The target is a DUF5655 domain-containing protein from Lentisphaerota bacterium, possibly a single domain of it.

Target sequence: MTVSNWKMRYINGSARSHKTRAEQEEADFVAFIADVIRPAYSEIGRELSQKGRTVTIHETRAACAISVMSDKTLEITFRIMSLSMPTGTVPNIEVKMHERKGLKVQTRTFPLRGTSEERRTIADTQQEDIVECFFKHYNDAIENLK

Starting minibinder sequence: MLEEFIRDYFDVEDDETARKAEQLAKDGRLQAEEPMENPDGSTTLIRISARYDPEDDDFTIKFKPLN

Predicted structure:
Amino acid sequence: MTVSNWKMRYINGSARSHKTRAEQEEADFVAFIADVIRPAYSEIGRELSQKGRTVTIHETRAACAISVMSDKTLEITFRIMSLSMPTGTVPNIEVKMHERKGLKVQTRTFPLRGTSEERRTIADTQQEDIVECFFKHYNDAIENLK
Amino acid sequence: MLEEFIRDYFDVEDDETARKAEQLAKDGRLQAEEPMENPDGSTTLIRISARYDPEDDDFTIKFKPLN
Repeated sequence: MTVSNWKMRYINGSARSHKTRAEQEEADFVAFIADVIRPAYSEIGRELSQKGRTVTIHETRAACAISVMSDKTLEITFRIMSLSMPTGTVPNIEVKMHERKGLKVQTRTFPLRGTSEERRTIADTQQEDIVECFFKHYNDAIENLK
Repeated sequence: MLEEFIRDYFDVEDDETARKAEQLAKDGRLQAEEPMENPDGSTTLIRISARYDPEDDDFTIKFKPLN
């Protein structure tokens, strides 16, 4: 729930419509999904389906997830969400995978680029960063299932 | 929007085709088959399908091999 009442006090004039910070951050992330995540996930989806996997992408206004199935086994779910920080909007990654064969999936959170202290914003994030991050985690997921 | 989503995943350039695809996505019937060339020169045929849920405003795309 991202609704905020602080906007009402500012707009109580006849001024032209202005986006709040929350509205601007939402629009920026929607654009990031469209311009950066979609091309990356399309590339991944084609590549892994060419290697016999079924790839499913779920996109909402707030998040975009890619899931990879081999036969009936979920190999990974890789979900990109926004995180609002003083330096700007940063991508936040939820990775779901089996910790080893026979165990149920576990979810862990990572930065897409940088460390937890030095996260890069969506403005500094390119398609290739997403592809690289995905395959790093995907390789771990595959090793865990051996 | 939905039209841009379809263009991004289905490589559709024509506006009329994109609008027809938009309706198919709302019906859960949008799909296309795309040949992918393997390094050995053989071809893998993949099916790309899409569904748009207007109530939740979300999209699902699936890539599936047809080998």

All structures, and all verdicts on whether a change strengthens, weakens or maintains binding, are computed rather than measured.

## Trial 1: E37K and I46V

Together, E37K and I46V are predicted to be harmless, and the starting design remains the reference. Binder position 37, on the first strand, hydrogen-bonds to target Q50 through its backbone, which may explain why a charge reversal is tolerated. On the second strand, the shorter valine still meets target S49 but no longer reaches target R46.

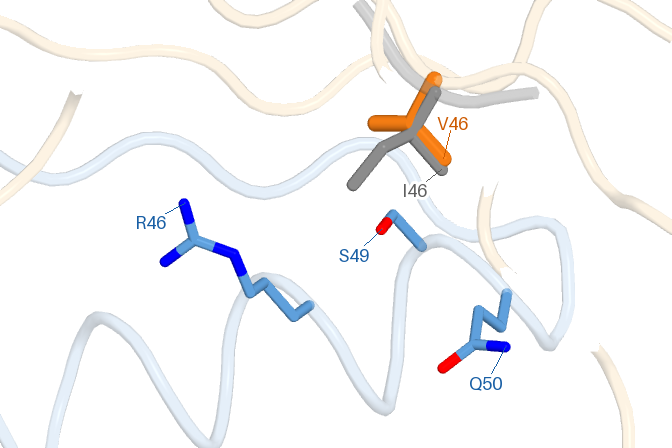
I46V beside target R46, S49 and Q50, with the old side chain in gray, the new one in orange and target residues in blue. Each close-up shows one of several predicted models, with close polar atoms joined by dashes; the discussion ignores those that don't recur across predictions.

## Trial 2: D58F and I61L

The D58F/I61L variant scores level with the reference and is not kept. Both sites lie on the binder's third strand, which pairs with a target strand. The new phenylalanine rests against target H58, whereas the aspartate touched target T60. Leucine retains the backbone pairing with target I57 and adds nonpolar contact there, without evident benefit.

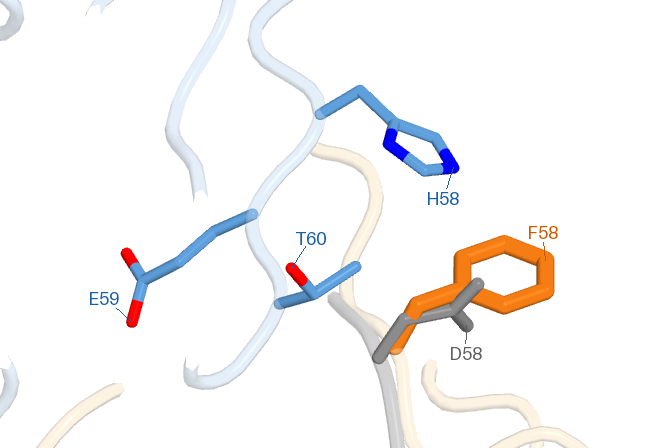
D58F with target H58, E59 and T60.

## Trial 3: F59Y and I61E

Combining F59Y with I61E gives a poorer predicted binder. Both third-strand residues keep their backbone hydrogen bonds, but the tyrosine lacks the phenylalanine's side-chain contact with target E59. The pose shifts, and binder D8 loses its salt bridge to target R38. A charged glutamate may fit badly beside the hydrophobic target I57, although the added hydroxyl at binder position 59 could also contribute.

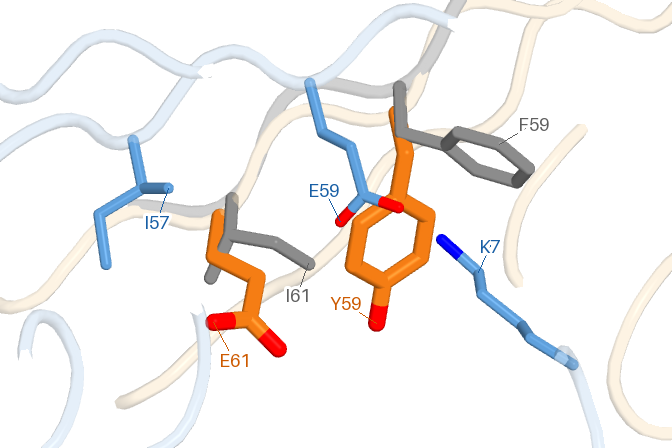
F59Y and I61E with target K7, I57 and E59, the old binder superposed on the new pose.

## Trial 4: F5Y and I48F

F5Y with I48F is inferior by the score. In the binder's first helix, tyrosine lies against target R38 and E59 just as phenylalanine did. The bulkier residue at second-strand position 48 turns a marginal contact with target R46 into a fuller one. Meanwhile, binder D58 and F59 lose side-chain contact with target T60 and E59, respectively, so the added bulk may disturb the fit along the paired strands.

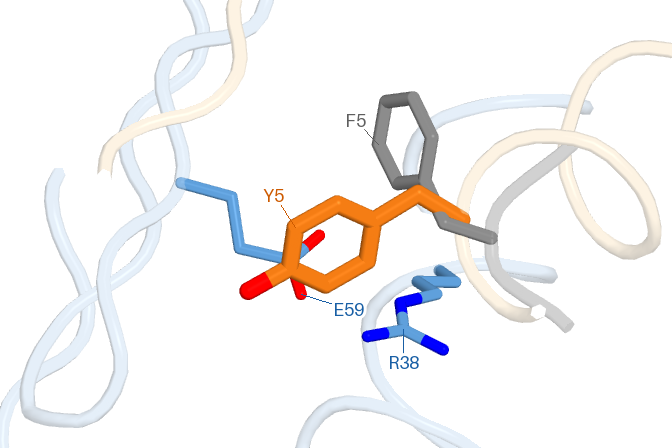
F5Y with target R38 and E59.

## Trial 5: K62W and F63N

The pair K62W and F63N is predicted to be severely harmful. No binding pose is modelled with confidence, so only the old contacts can be read. On the third strand, binder K62 lies against target T54, while binder F63 pairs with the backbone of target V55 and sits among target G45, R46, V55 and I57. A small, polar asparagine probably fills this hydrophobic site between helix and strand poorly, though the large tryptophan may share the blame.

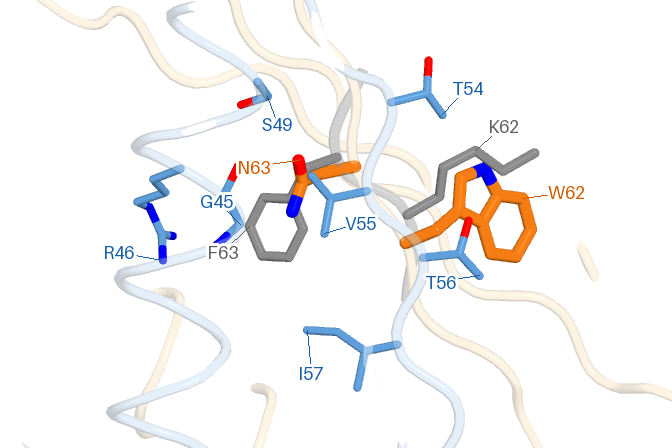
F63N and K62W, superposed on the earlier design's pose, with target G45, R46, S49, T54, V55, T56 and I57.

## Trial 6: D11G

D11G leaves predicted binding essentially unchanged and is not adopted. Neither residue at this binder loop position touches the target consistently, so removing the carboxylate appears to cost little.

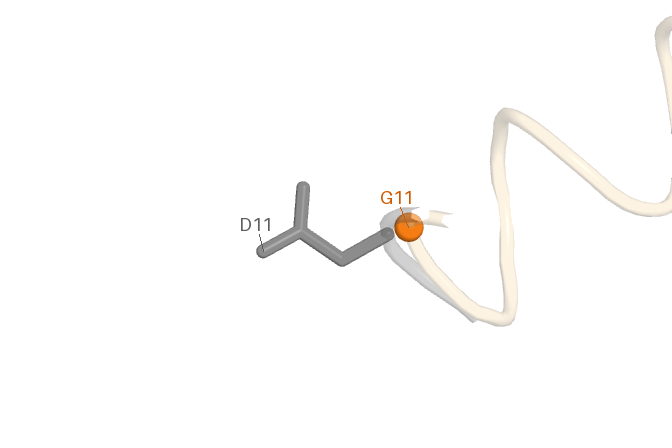
D11G, with no target residue near enough to be shown.

## Trial 7: F5Y and E34P

With F5Y and E34P, the design is a poorer predicted binder. The tyrosine again preserves contact with target R38 and E59. Proline on the first strand removes binder E34's salt bridge to target R46, and binder T44 also loses touch with target Q50. The missing charge pair and proline's poor fit in strands are plausible causes, but F5Y, shared with trial 4, cannot be excluded.

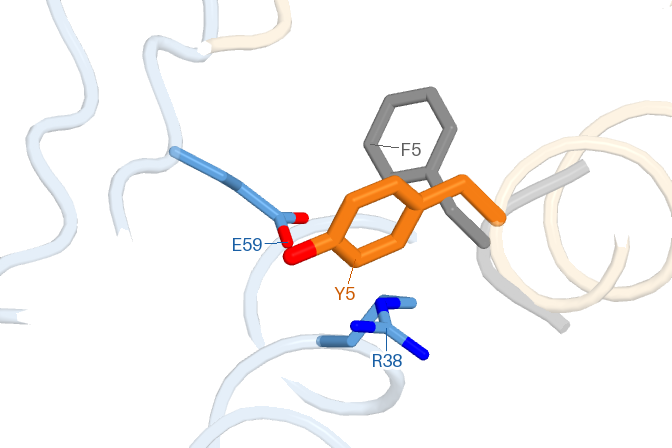
F5Y with target R38 and E59.

## Trial 8: E4R

E4R is predicted to be helpful, and this variant becomes the reference. The glutamate in the binder's first helix only grazed target R38. Arginine extends to target A34, lying against it and hydrogen-bonding to its backbone, and forms a salt bridge with target D35. These interactions apparently outweigh the proximity of the like-charged target R38.

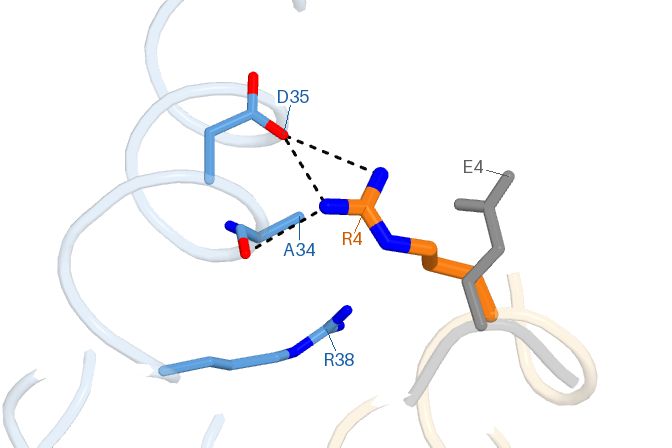
E4R with target A34, D35 and R38.

## Trial 9: Y9F and F63M

The Y9F/F63M variant is superior by the score, and both substitutions are carried forward. Binder position 9, in the first helix, still contacts target R38, S42 and I57 and keeps its backbone hydrogen bond to target R46, suggesting that the hydroxyl is dispensable. Methionine, hydrophobic but flexible, stays against target G45 and R46. It gives up side-chain contact with target V55 and I57 while preserving the strand pairing.

Elsewhere, the backbone of binder D8 gains a hydrogen bond to target S42, and binder D57 reaches target R61. Other contacts lapse, and the gain cannot be assigned to either substitution alone.

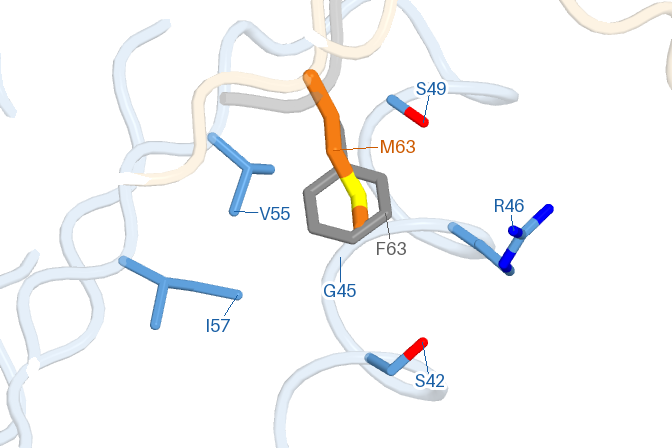
F63M with target S42, G45, R46, S49, V55 and I57.

## Trial 10: I46V

Alone, I46V is neutral by the score and is not retained here. Either branched side chain touches target S49 from the binder's second strand, so isoleucine's extra carbon seems unnecessary.

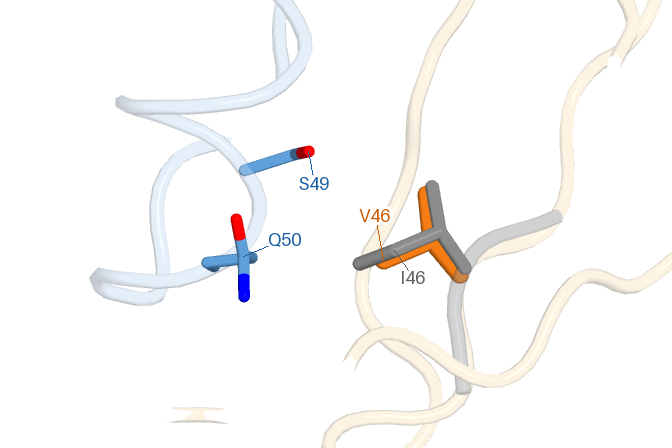
I46V with target S49 and Q50.

## Trial 11: F5Q

F5Q is predicted to be harmless, and the reference stands. Glutamine lies along target R38 as the ring did, and binder R4 regains a contact with target A34 that lapsed in trial 9. This helical position apparently does not require an aromatic residue.

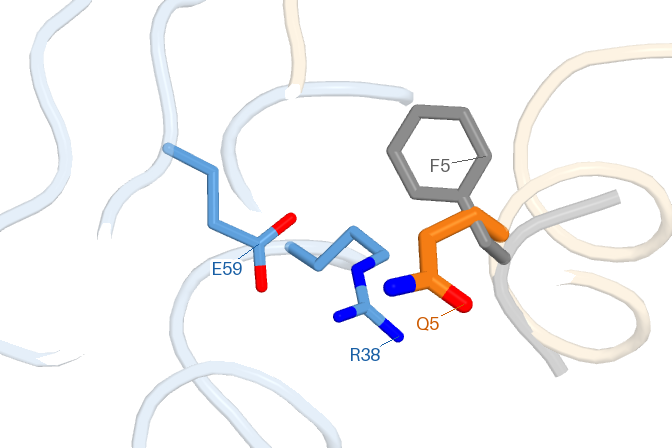
F5Q with target R38 and E59.

## Trial 12: E34D and T60E

E34D and T60E together are predicted to be harmful. The shorter aspartate keeps the salt bridge to target R46. On the third strand, where threonine only brushed the target, glutamate contacts target T56 and H58 and hydrogen-bonds to the latter. However, binder D8 loses its bond to target S42, and binder P65 parts from target R53. The contacts do not clearly explain the decline, although both new residues favor strands less than those they replace.

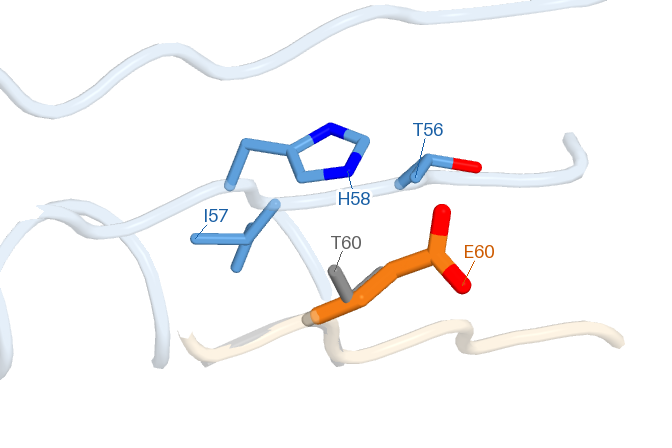
T60E with target T56, I57 and H58.

## Trial 13: E37P

The E37P variant is neither a better nor a poorer predicted binder and is set aside. The backbone hydrogen bond to target Q50 survives even with proline. As with lysine in trial 1, the side chain at binder position 37 seems to matter little.

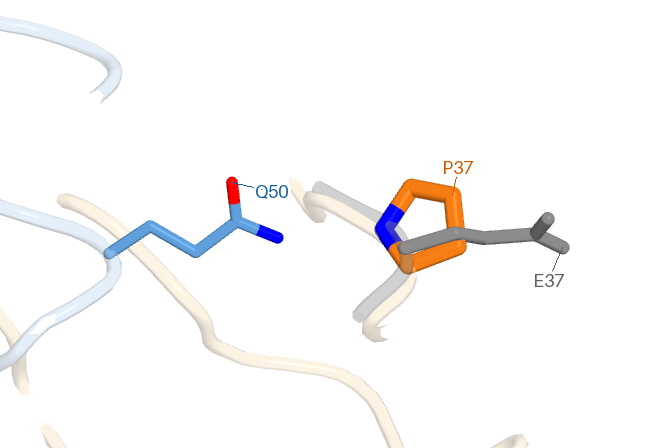
E37P with target Q50.

## Trial 14: D8Q and I46V

D8Q with I46V yields a better predicted binder, which becomes the reference. In the first helix, glutamine replaces the salt bridge to target R38 with a hydrogen bond, adds another to the backbone of target A34, and keeps its own backbone bond to target S42. Binder R4 now rests against target A34 and D35, while the valine still touches target S49.

Because I46V alone was neutral on the same reference in trial 10, D8Q probably accounts for the gain. The longer, uncharged amide can both donate and accept hydrogen bonds, which seems to suit this stretch of target helix.

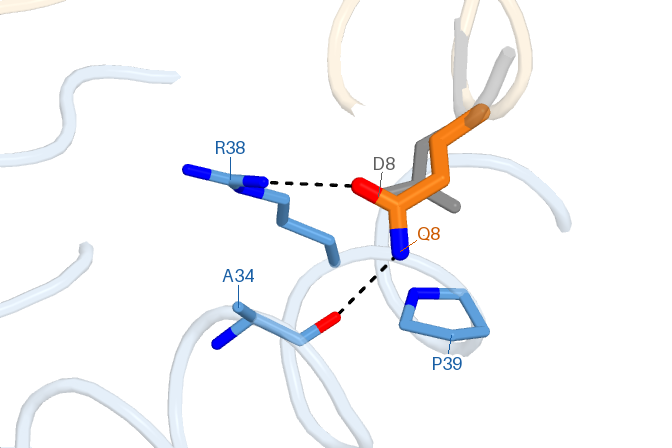
D8Q with target A34, R38 and P39.

## Trial 15: E37P and F59K

Introducing E37P and F59K makes no appreciable difference to the score, so neither is kept. Proline again preserves the bond to target Q50. Lysine maintains both backbone pairing and side-chain contact with target E59, so a ring appears unnecessary at binder position 59. Despite the opposite charges, no salt bridge is modelled between them.

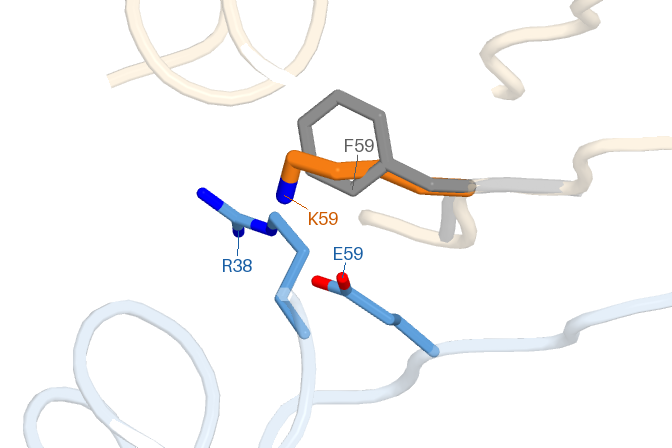
F59K with target R38 and E59.

## Trial 16: I6V and P65A

I6V and P65A are jointly predicted to be harmless and are not adopted. Binder position 6, in the first helix, makes no lasting target contact with either residue. On the third strand, proline rests against the target loop at G52 and R53, whereas alanine only grazes target S49. Binder V46 also loses contact with target S49, at no apparent cost.

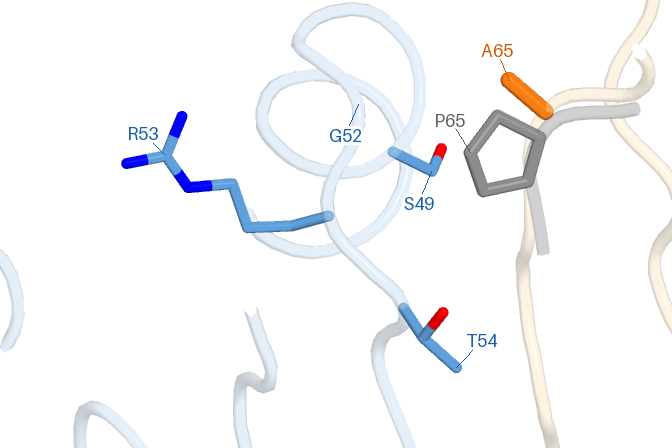
P65A with target S49, G52, R53 and T54.

## Trial 17: P65A

By itself, P65A is on a par with the reference by the score, and the proline stays. The same contacts with target G52, R53 and S49 disappear. Their loss therefore seems tolerable without any compensation from I6V.

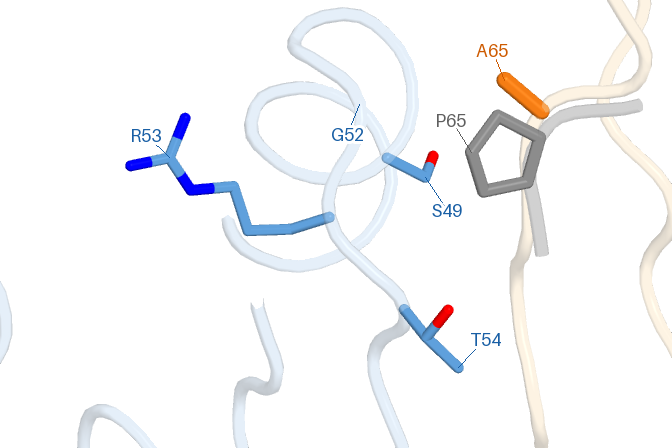
P65A with target S49, G52, R53 and T54.

## Trial 18: D11G and E33V

The combination of D11G and E33V is inferior by the score. Glycine removes the loop's faint contact with target R46, and first-strand position 33 has no persistent target contact before or after. Farther away, binder Q8 loses its backbone bond to target S42, and binder R4 lies near the like-charged target R38. D11G was neutral in trial 6, which casts suspicion on E33V, but the reference has since changed and the contacts leave the cause unclear.

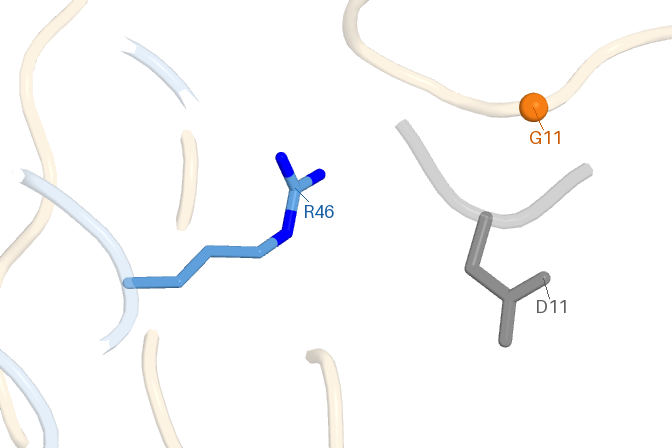
D11G with target R46.

## Final design

The best design is that of trial 14, which carries E4R, D8Q, Y9F, I46V and F63M. It is far superior to the starting design by the score, and its interface is modelled with confidence.

Final sequence: MLERFIRQFFDVEDDETARKAEQLAKDGRLQAEEPMENPDGSTTLVRISARYDPEDDDFTIKMKPLN

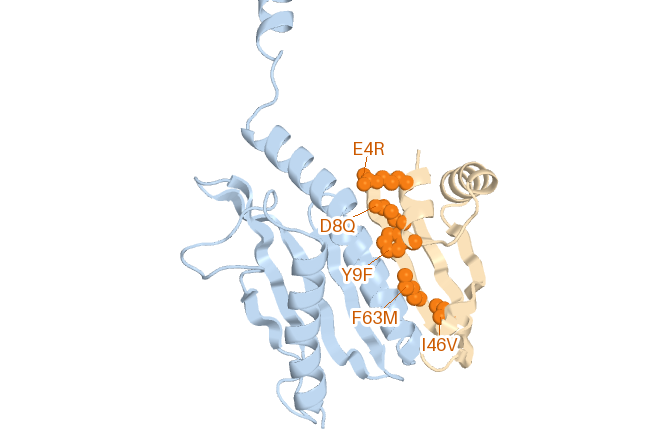
The final complex, with the target in pale blue, the binder in pale orange and side chains that differ from the start as orange spheres.

## What the target favors

The predictions favor a binder that pairs a strand with the backbone of target V55, I57 and E59 while covering the neighboring target helix. Hydrophobic side chains, here binder F9 and M63, suit the region around target S42, G45, R46 and I57. Long polar side chains suit target A34, D35 and R38: arginine at binder position 4 supplies a salt bridge, and glutamine at position 8 supplies hydrogen bonds. Binder E34 and D57 offer acidic partners to target R46 and R61, while binder residues 36 to 38 and T44 gather around target Q50.

Binder position 37 accepts lysine or proline, 46 valine, 59 lysine, 65 alanine and 5 glutamine with little predicted change. The combination most to be avoided is a small polar residue at position 63 with a bulky one at 62. Glutamate at 60 or 61, proline or aspartate at 34, tyrosine at 5 or 59, phenylalanine at 48 and valine at 33 also warrant caution, although each was tested only alongside another substitution.